The target is a DUF1659 domain-containing protein from Clostridium: MAATADKFKTSLILEYSIGQNEDGKDIIRRQKFSSIKIDALDDDLFQIANAFSPLLEHEVISLKKQDDSVILDY

The starting antibody Fv, with heavy and light chains each numbered sequentially: VH: QVQLVQSGAEVKKPGSSVKVSCKASGGTFRYFAYSWVRQAPGQGLEWMGGIIPVLGLINYAQKFQGRVTITADESTSTAYMELSSLRSEDTAVYYCARGPIILQGMDFWGQGTLVTVSS VL: DIQMTQSPSSLSASVGDRVTITCRASQSIGYDLNWYQQKPGKAPKLLIYAASKLASGVPSRFSGSGSGTDFTLTISSLQPEDFATYYCQQDGDEVWTFGQGTKVEIK

This is the structural model for those sequences.
């Protein structure tokens, strides 16, 4: 018998600049999308940053996918 | 030229359900966040929930959890909101609104759909 | 859900006055605060996003400030067309909430 990891949750985590506040300090936003569809395509996830880049004043700093799994003995 | 066009006004009886549609044009439908916001007569704005189709992500305000269902049909570029077990206090104008996933607020709004719940 | 409290609930002002509306969040939301204007019978219109960023086509007399829990919308010189109700809205959580609104009346 072999143990397997069964994915049960996927989250998408974005970090990006939204420019400077009124005092001239950089504003960094971190946005988490909890429990996205487990079968989301990596190309679709990557295109989120690219599709909105012309509309954003600032670049995406990081895009991360977080998978949570349970380890089971089958 | 983003446009959100909602279905027409409805009159409903208590205990029934209503499903409001919101057809989007301009841009690629699946890459935006679509929200439903209601406003009872003389009252403020109340966020009900939203959907991000590309992510399969749906969130509901706690007040509406269990009564509201939000869906999207990418083939028709249409978002839907269904509210069940209607009561007279659900009489309101229901708006759909769109914003980018990487947040810049809800910058485009539908015209609103009046739903009247009366016996 | 994060609660948003606006004050005042209403105010009256004259053309040319500086108007200030405040919004407080029940927990820190960083800069994740938007402002909307709504005129009677119309859908809301986005004014400010990310606490201080002016939305496209919005006059420069509108400005936003604040972070964390305390936020301010300022109209530097009130115009007749600014008669409306103003709402703050947080997007710092996956469940969004609006403030109760502030009605601005022109004397």
């Amino acid at each position: 018998m072999a143990a397997t990891a069964d994915k049960f949750k996927t989250s998408l985590i974005l970090e990006y600049s939204i420019g400077q506040n009124e005092d001239g300090k950089d504003i960094i936003r971190r946005q988490k999308f909890s429990s996205i569809k487990i079968d989301a395509l990596d190309d679709d996830l990557f295109q989120i940053a690219n599709a909105f880049s012309p509309l954003l004043e600032h670049e995406v700093i990081s895009l991360k996918k977080q998978d949570d799994s349970v380890i089971l003995d089958y | 030229q983003v446009q959100l066009v909602q279905s027409g006004a409805e009159v409903k009886k208590p205990g029934s359900s209503v499903k409001v549609s919101c057809k989007a044009s301009g841009g690629t439908f699946r890459y935006f966040a679509y929200s439903w916001v209601r406003q009872a007569p003389g009252q403020g704005l109340e966020w009900m929930g939203g959907i991000i189709p590309v992510l399969g992500l749906i969130n509901y305000a706690q007040k509406f959890q269990g009564r509201v269902t939000i869906t999207a049909d990418e083939s028709t570029s249409t978002a839907y909101m269904e509210l069940s077990s209607l009561r007279s206090e659900d009489t309101a104008v229901y708006y759909c609104a769109r914003g980018p996933i990487i947040l810049q607020g809800m910058d485009f709004w539908g015209q609103g759909t009046l739903v009247t719940v009366s016996s | 859900d994060i609660q948003m409290t606006q004050s005042p609930s209403s105010l009256s002002a004259s053309v040319g006055d500086r108007v200030t509306i405040t919004c407080r969040a029940s927990q820190s939301i960083g800069y994740d605060l938007n402002w909307y204007q709504q005129k009677p019978g119309k859908a809301p219109k986005l004014l400010i996003y990310a606490a201080s960023k002016l939305a496209s086509g919005v006059p420069s007399r509108f400005s936003g400030s604040g972070s964390g829990t305390d936020f301010t919308l300022t109209i530097s010189s009130l115009q007749p067309e600014d008669f409306a109700t103003y709402y703050c809205q947080q997007d710092g959580d996956e469940v969004w909430t609006f403030g109760q609104g502030t009605k601005v009346e022109i004397k």

Nothing here is measured in a laboratory: structures and effects on binding alike are a model's predictions.

Problem: With the starting antibody as the template, what does heavy I101V do?

Solution: It ties by the score, so the template stays. Like isoleucine, the smaller valine rests against target Phe33 and Ile48, and its backbone still hydrogen bonds to target Gln31.

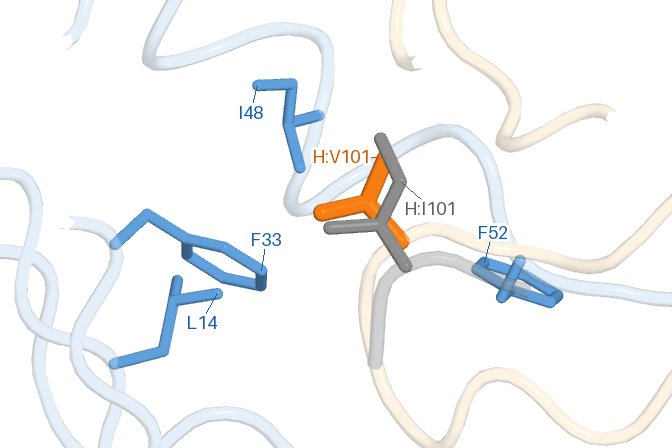
Heavy I101V, with the old side chain gray, the new one orange, and target Leu14, Phe33, Ile48 and Phe52 blue. Only one of the repeated predictions is pictured each time, with dashes for its possible hydrogen bonds; the description keeps to bonds found in a majority of the models.

Problem: How do heavy F32L and light D32I fare together?

Solution: The score is level, and neither is kept. Heavy Leu32 loses the contact with target Phe52, while light Ile32 touches target Arg29 without the former salt bridge. Light Asp93 now pairs with that arginine, which may compensate.

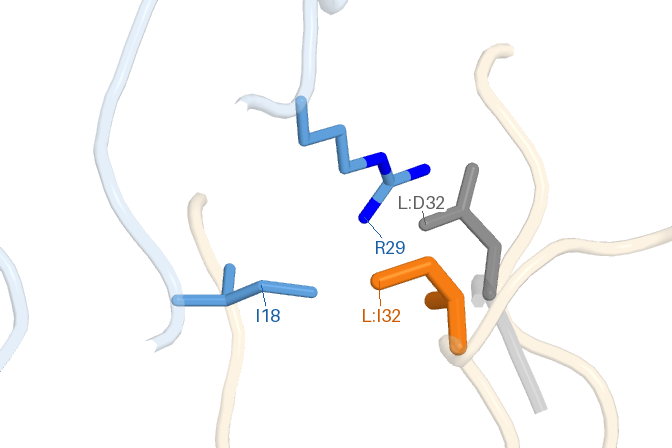
Light D32I beside target Ile18 and Arg29.

Problem: What follows from heavy R30Y with heavy G105P?

Solution: This design is superior by the score and becomes the template. In CDR-H1, Arg30 forms a salt bridge with target Asp44 but sits near the equally positive target Lys37. Neutral tyrosine hydrogen bonds to that lysine and lies against the aspartate. In CDR-H3, Pro105 reaches target Leu56, where glycine has no lasting contact. Relief of repulsion and added packing could both contribute.

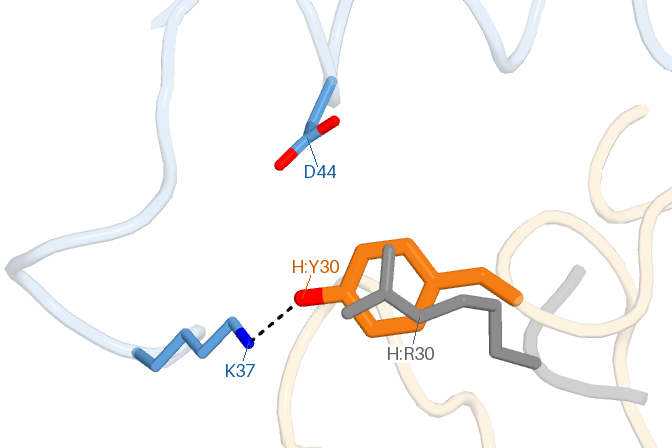
Heavy R30Y near target Lys37 and Asp44.

Problem: How does heavy Y31D plus heavy I102V compare?

Solution: It is inferior by the score and is dropped. Heavy Tyr31 hydrogen bonds to target Asp44 and touches target Gln47; aspartate holds neither, perhaps repelled by Asp44. Heavy Val102 keeps target Tyr16 but loses target Ile48, Ala49 and His58. Either mutation could be responsible.

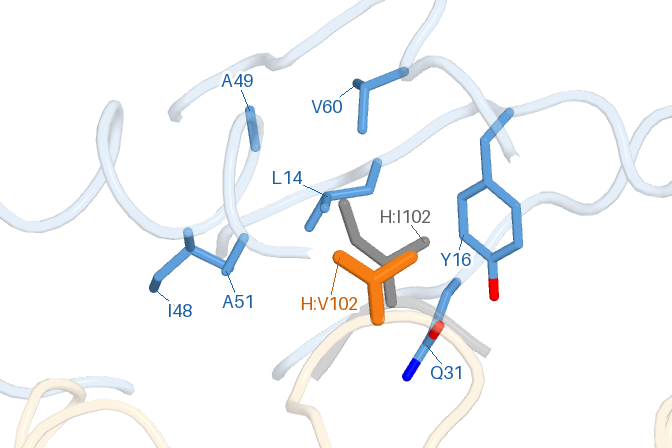
Heavy I102V among target residues including Tyr16, Ile48 and Ala49.

Problem: What happens with heavy D107S and light D91R?

Solution: The pair is inferior by the score, and the template stands. Heavy Ser107 lacks the aspartate's hydrogen bond to target Ser53. In CDR-L3, a salt bridge to target Arg29 gives way to two neighboring positive charges, which probably repel.

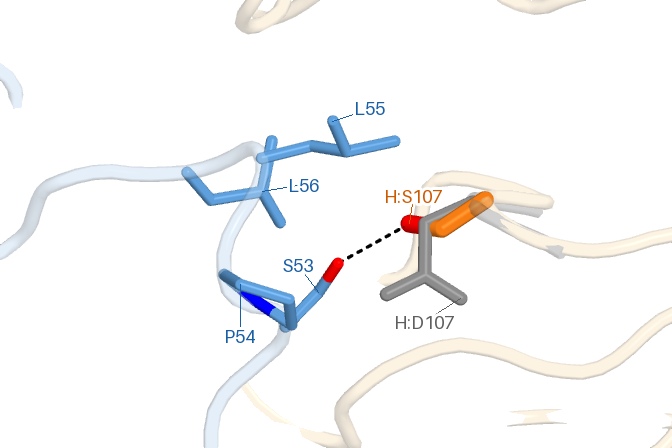
Heavy D107S beside target Ser53, Pro54, Leu55 and Leu56.

Problem: Where does heavy G56P with light Y31N rank?

Solution: Far inferior by the score, it is discarded. Light Tyr31 leans on target Ile27, whereas asparagine only grazes the target. Heavy position 56 hardly meets target Lys37 with either residue, but proline may strain CDR-H2, since neighboring heavy Leu55 loses target Leu12.

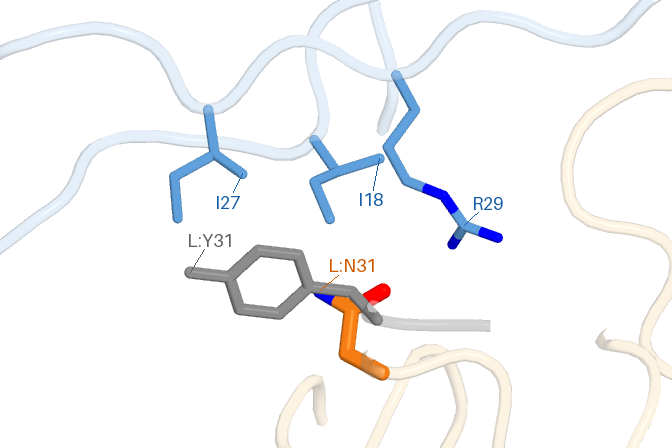
Light Y31N near target Ile18, Ile27 and Arg29.

Problem: What is the effect of heavy F32Y and light D32N?

Solution: The design is comparable by the score and is not adopted. Heavy Tyr32 keeps target Ala51 and swaps packing against target Phe52 for a hydrogen bond to its backbone. Light Asn32 replaces the salt bridge to target Arg29 with a hydrogen bond. As with light D32I, this charge seems dispensable.

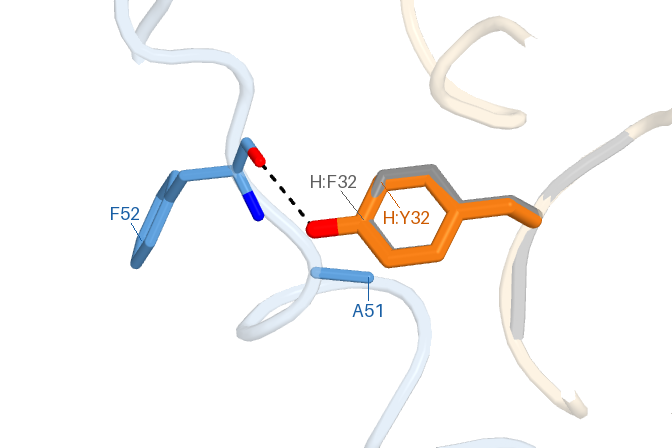
Heavy F32Y beside target Ala51 and Phe52.

Problem: What does heavy I102P do?

Solution: It is far inferior by the score, leaving the template unchanged. Isoleucine fills a largely hydrophobic site formed by target Tyr16, Ile48, Ala49 and His58. In this loop, proline leaves those partners and merely brushes target Gln31, which likely explains the drop.

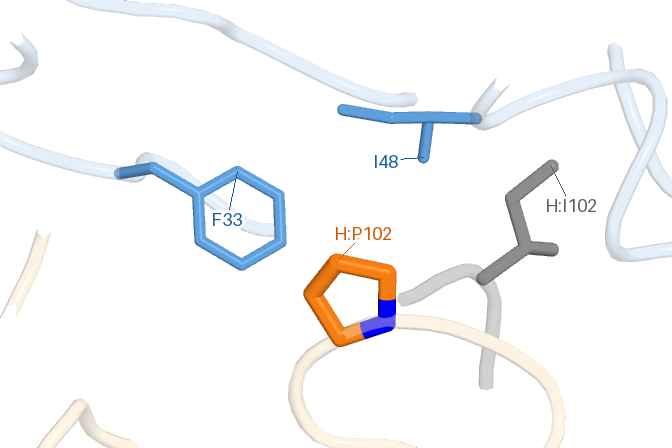
Heavy I102P near target Phe33 and Ile48, with the old binder laid onto the new pose.

Problem: How does heavy Y31R fare?

Solution: Arginine is inferior by the score, so tyrosine stays. It keeps target Gln47 and trades the ring's packing and hydrogen bond at target Asp44 for a salt bridge. Heavy Ile101 also loses its backbone bond to target Gln31. Complementary charge apparently cannot replace the ring's fit.

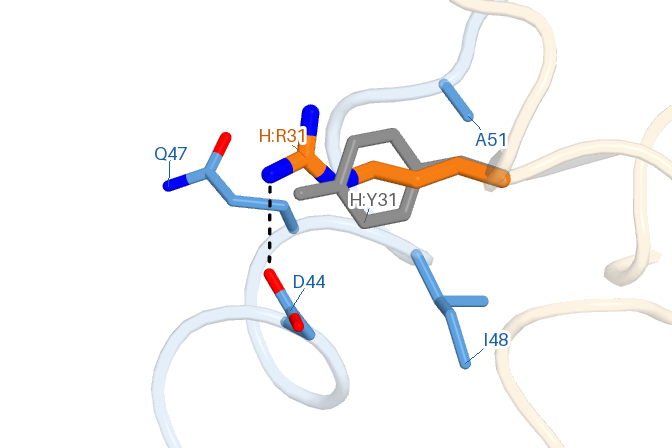
Heavy Y31R beside target Asp44, Gln47, Ile48 and Ala51.

Problem: What comes of heavy Y30S with heavy G56M?

Solution: By the score this is far inferior, and both are rejected. Serine gives up tyrosine's contacts with target Lys37 and Asp44. Methionine gains a contact with that lysine, but may cost CDR-H2 a backbone shape that glycine allows. Their effects cannot be separated here.

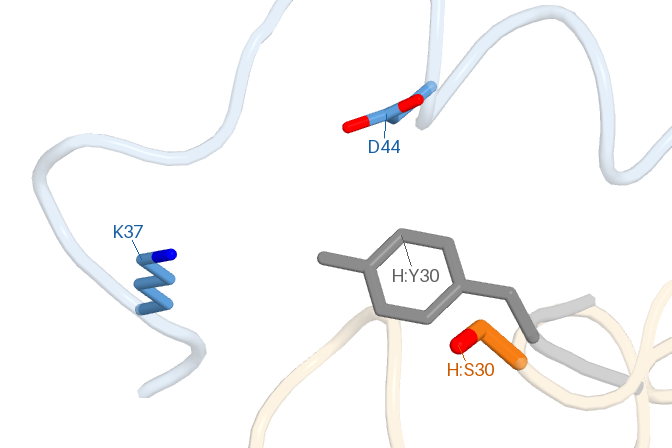
Heavy Y30S near target Lys37 and Asp44.

Problem: How do heavy Y30R and heavy P105A compare with the template?

Solution: They are about even by the score, so the template holds. Arginine regains its salt bridge to target Asp44 and its like-charged neighbor, target Lys37, while alanine scarcely reaches target Leu56. The contacts do not explain the tie, which suggests that neither heavy Tyr30 nor heavy Pro105 is essential.

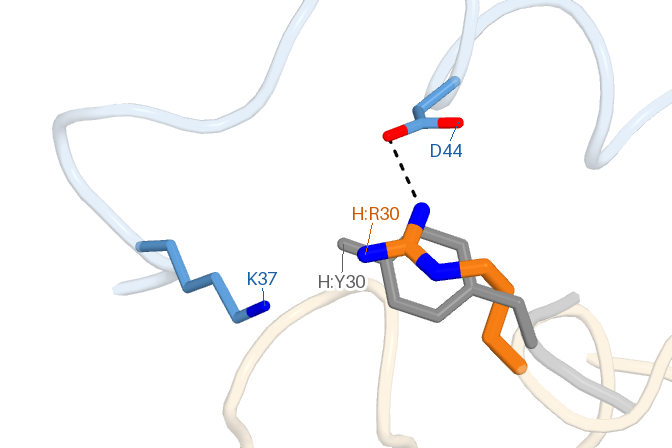
Heavy Y30R near target Lys37 and Asp44.

Problem: What happens when heavy I102P is combined with heavy L103P?

Solution: The combination is superior by the score and is the new template. Heavy Pro102 keeps isoleucine's target partners Tyr16 and His58, exchanging Ile48 and Ala49 for Leu14. Heavy Pro103 retains leucine's packing against target Tyr16, Ile18, Leu56 and His58, and the backbone bond to Tyr16, though not that to target Gln31. Since I102P alone is far inferior, the adjacent proline probably reshapes the loop so that Pro102 fits.

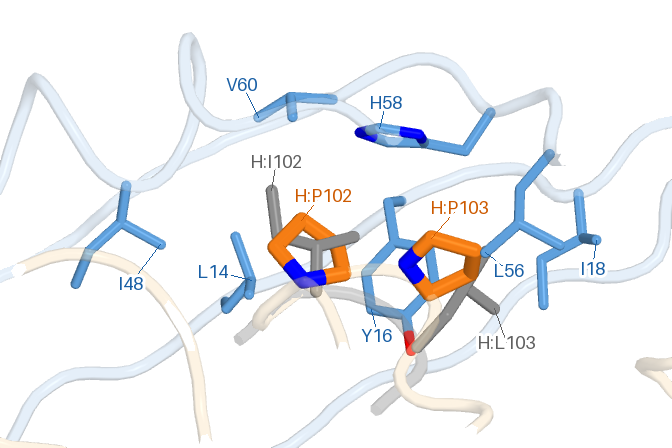
Heavy I102P and L103P among target residues including Leu14, Tyr16, Ile18, Leu56 and His58.

Problem: Where does heavy P102V plus light Y49Q stand?

Solution: It is far inferior by the score and is set aside. Valine keeps target Leu14 and Tyr16 but trades target His58 for Phe33 and Phe52. In the light framework, Gln49 keeps target Leu56 while losing target Ile18 and the hydrogen bond to target Glu57's backbone. Breaking the proline pair or removing the ring could each matter.

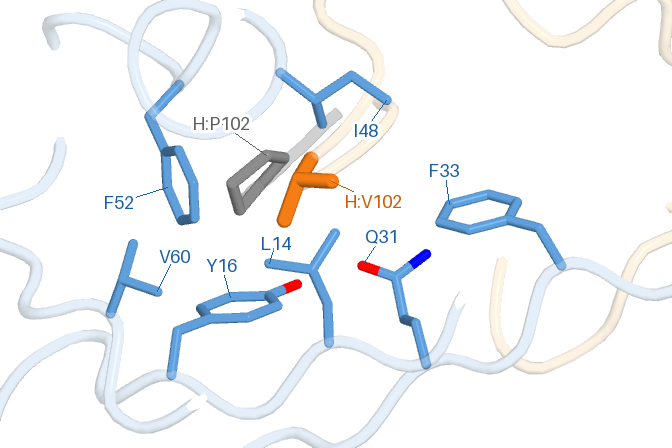
Heavy P102V among target residues including Leu14, Tyr16, Phe33 and Phe52.

Problem: What is the effect of heavy G56Y?

Solution: Tyrosine is far inferior by the score, and glycine remains. The ring gains contact with target Lys37, but the antibody shifts, and heavy Tyr30 loses its hydrogen bond to that lysine. This single mutation echoes the designs containing proline or methionine here, suggesting that the loop needs glycine's small size or backbone freedom.

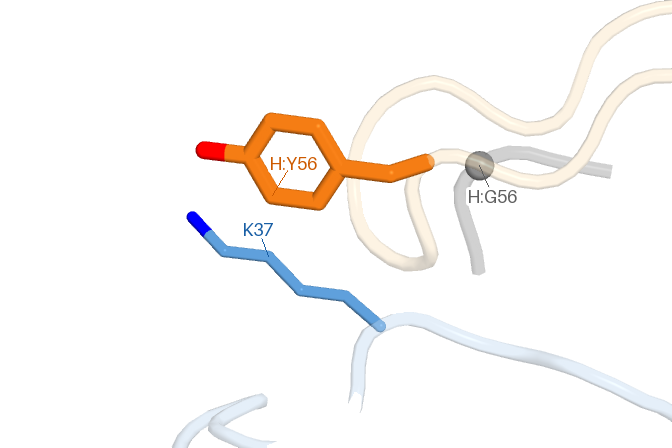
Heavy G56Y beside target Lys37.

Problem: How do heavy F32L and heavy D107S fare together?

Solution: The result is far inferior by the score, and neither carries forward. Leucine loses the ring's contacts with target Ala51 and Phe52, and serine loses the bond to target Ser53. F32L is tolerated in an earlier pairing, so the cost may come from D107S or from releasing adjacent target residues at once.

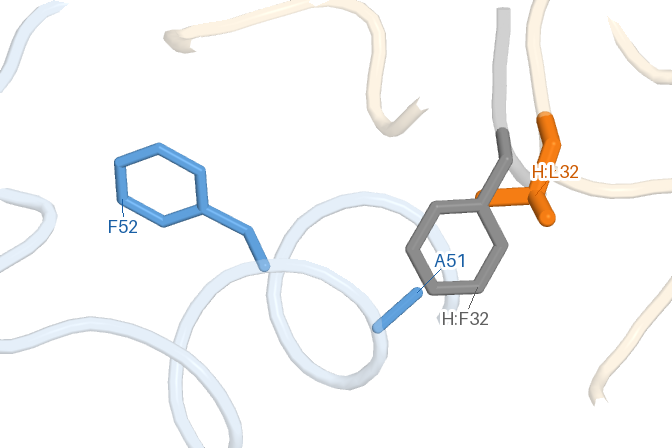
Heavy F32L near target Ala51 and Phe52.

Problem: What does heavy I101V do in the current template?

Solution: Here it is superior by the score and joins the template. Valine touches target Phe33 and Ile48 just as isoleucine does. Nearby, heavy Pro100 gains packing against target His58, and heavy Pro102 exchanges packing for a backbone bond to it, although heavy Pro103 loses its bond to target Tyr16. Given the earlier tie, the smaller side chain may specifically help the proline-rich loop settle.

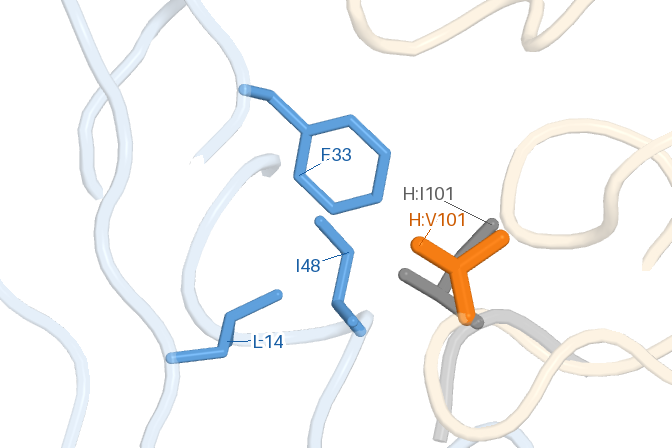
Heavy I101V beside target Leu14, Phe33 and Ile48.

Problem: What follows from heavy V54P with heavy V101A?

Solution: This design is far inferior by the score and is not retained. Proline preserves valine's contacts with target Asp44 and Ile48, but alanine loses target Phe33 and Ile48, and the binding orientation changes. Alanine may be too small, though proline could also disturb CDR-H2.

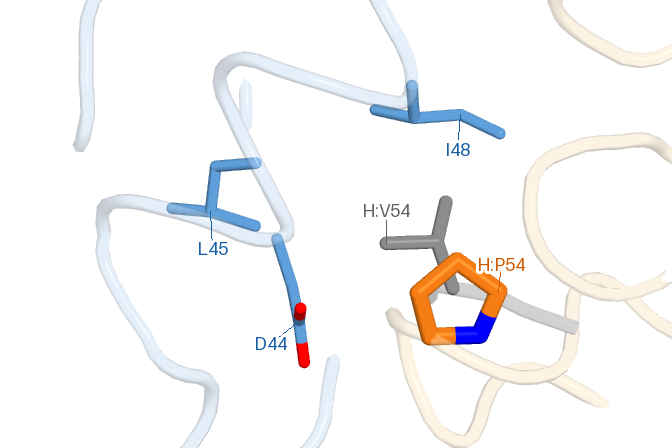
Heavy V54P near target Asp44, Leu45 and Ile48.

Problem: How does heavy D107G compare?

Solution: Glycine is inferior by the score, so aspartate stays. Removing the side chain costs the hydrogen bond to target Ser53 and most of the contact with target Leu55. Together with both D107S designs, this suggests that heavy Asp107 anchors this edge of the interface.

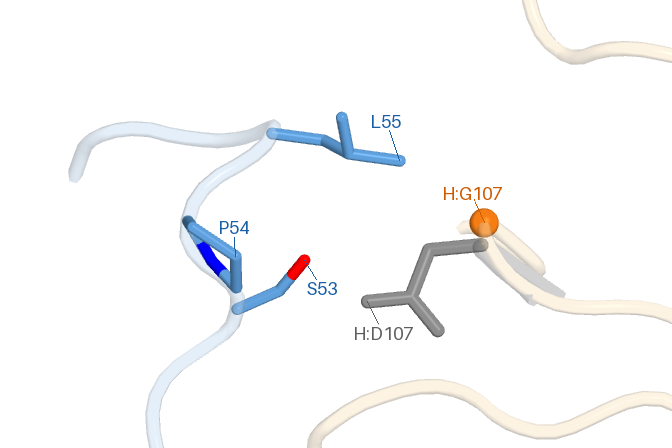
Heavy D107G beside target Ser53, Pro54 and Leu55.

The best design, far superior to the start by the score and with a confidently predicted interface, carries heavy R30Y, I101V, I102P, L103P and G105P: VH: QVQLVQSGAEVKKPGSSVKVSCKASGGTFYYFAYSWVRQAPGQGLEWMGGIIPVLGLINYAQKFQGRVTITADESTSTAYMELSSLRSEDTAVYYCARGPVPPQPMDFWGQGTLVTVSS VL: DIQMTQSPSSLSASVGDRVTITCRASQSIGYDLNWYQQKPGKAPKLLIYAASKLASGVPSRFSGSGSGTDFTLTISSLQPEDFATYYCQQDGDEVWTFGQGTKVEIK

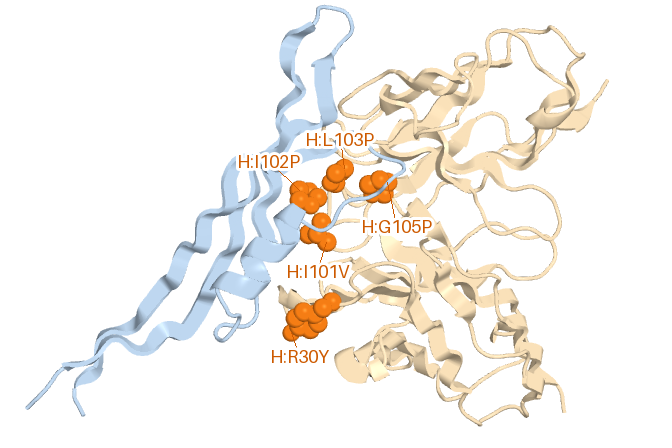
The final complex, with the target pale blue, the binder pale orange and side chains that differ from the start as orange spheres.

The predictions favor a compact, hydrophobic, proline-rich CDR-H3. Heavy Val101 covers target Phe33 and Ile48, while heavy Pro100, Pro102, Pro103 and Pro105 together meet target Leu14, Tyr16, Leu56 and His58. Context matters: Pro102 is favored only alongside Pro103, and Val101 only in the later template. Heavy Ile52, Val54, Leu55 and Leu57 extend the nonpolar surface around target Phe33, Ile36 and Ile48, though none is varied alone.

Around that core, the predictions favor aromatic rings and hydrogen bonds: heavy Tyr31 at target Asp44 and Gln47, phenylalanine or tyrosine at heavy 32 against target Ala51 and Phe52, and heavy Asp107 at target Ser53. Heavy Tyr30 suits target Lys37, though a design with arginine ties. Paired mutations give weaker support for keeping light Tyr31 and Tyr49.

The changes they disfavor are replacing heavy Gly56, putting a charge at heavy 31, shortening heavy Asp107 and splitting the proline pair. On paired evidence alone, they also argue against serine at heavy 30, alanine at heavy 101 and a positive charge at light 91 facing target Arg29.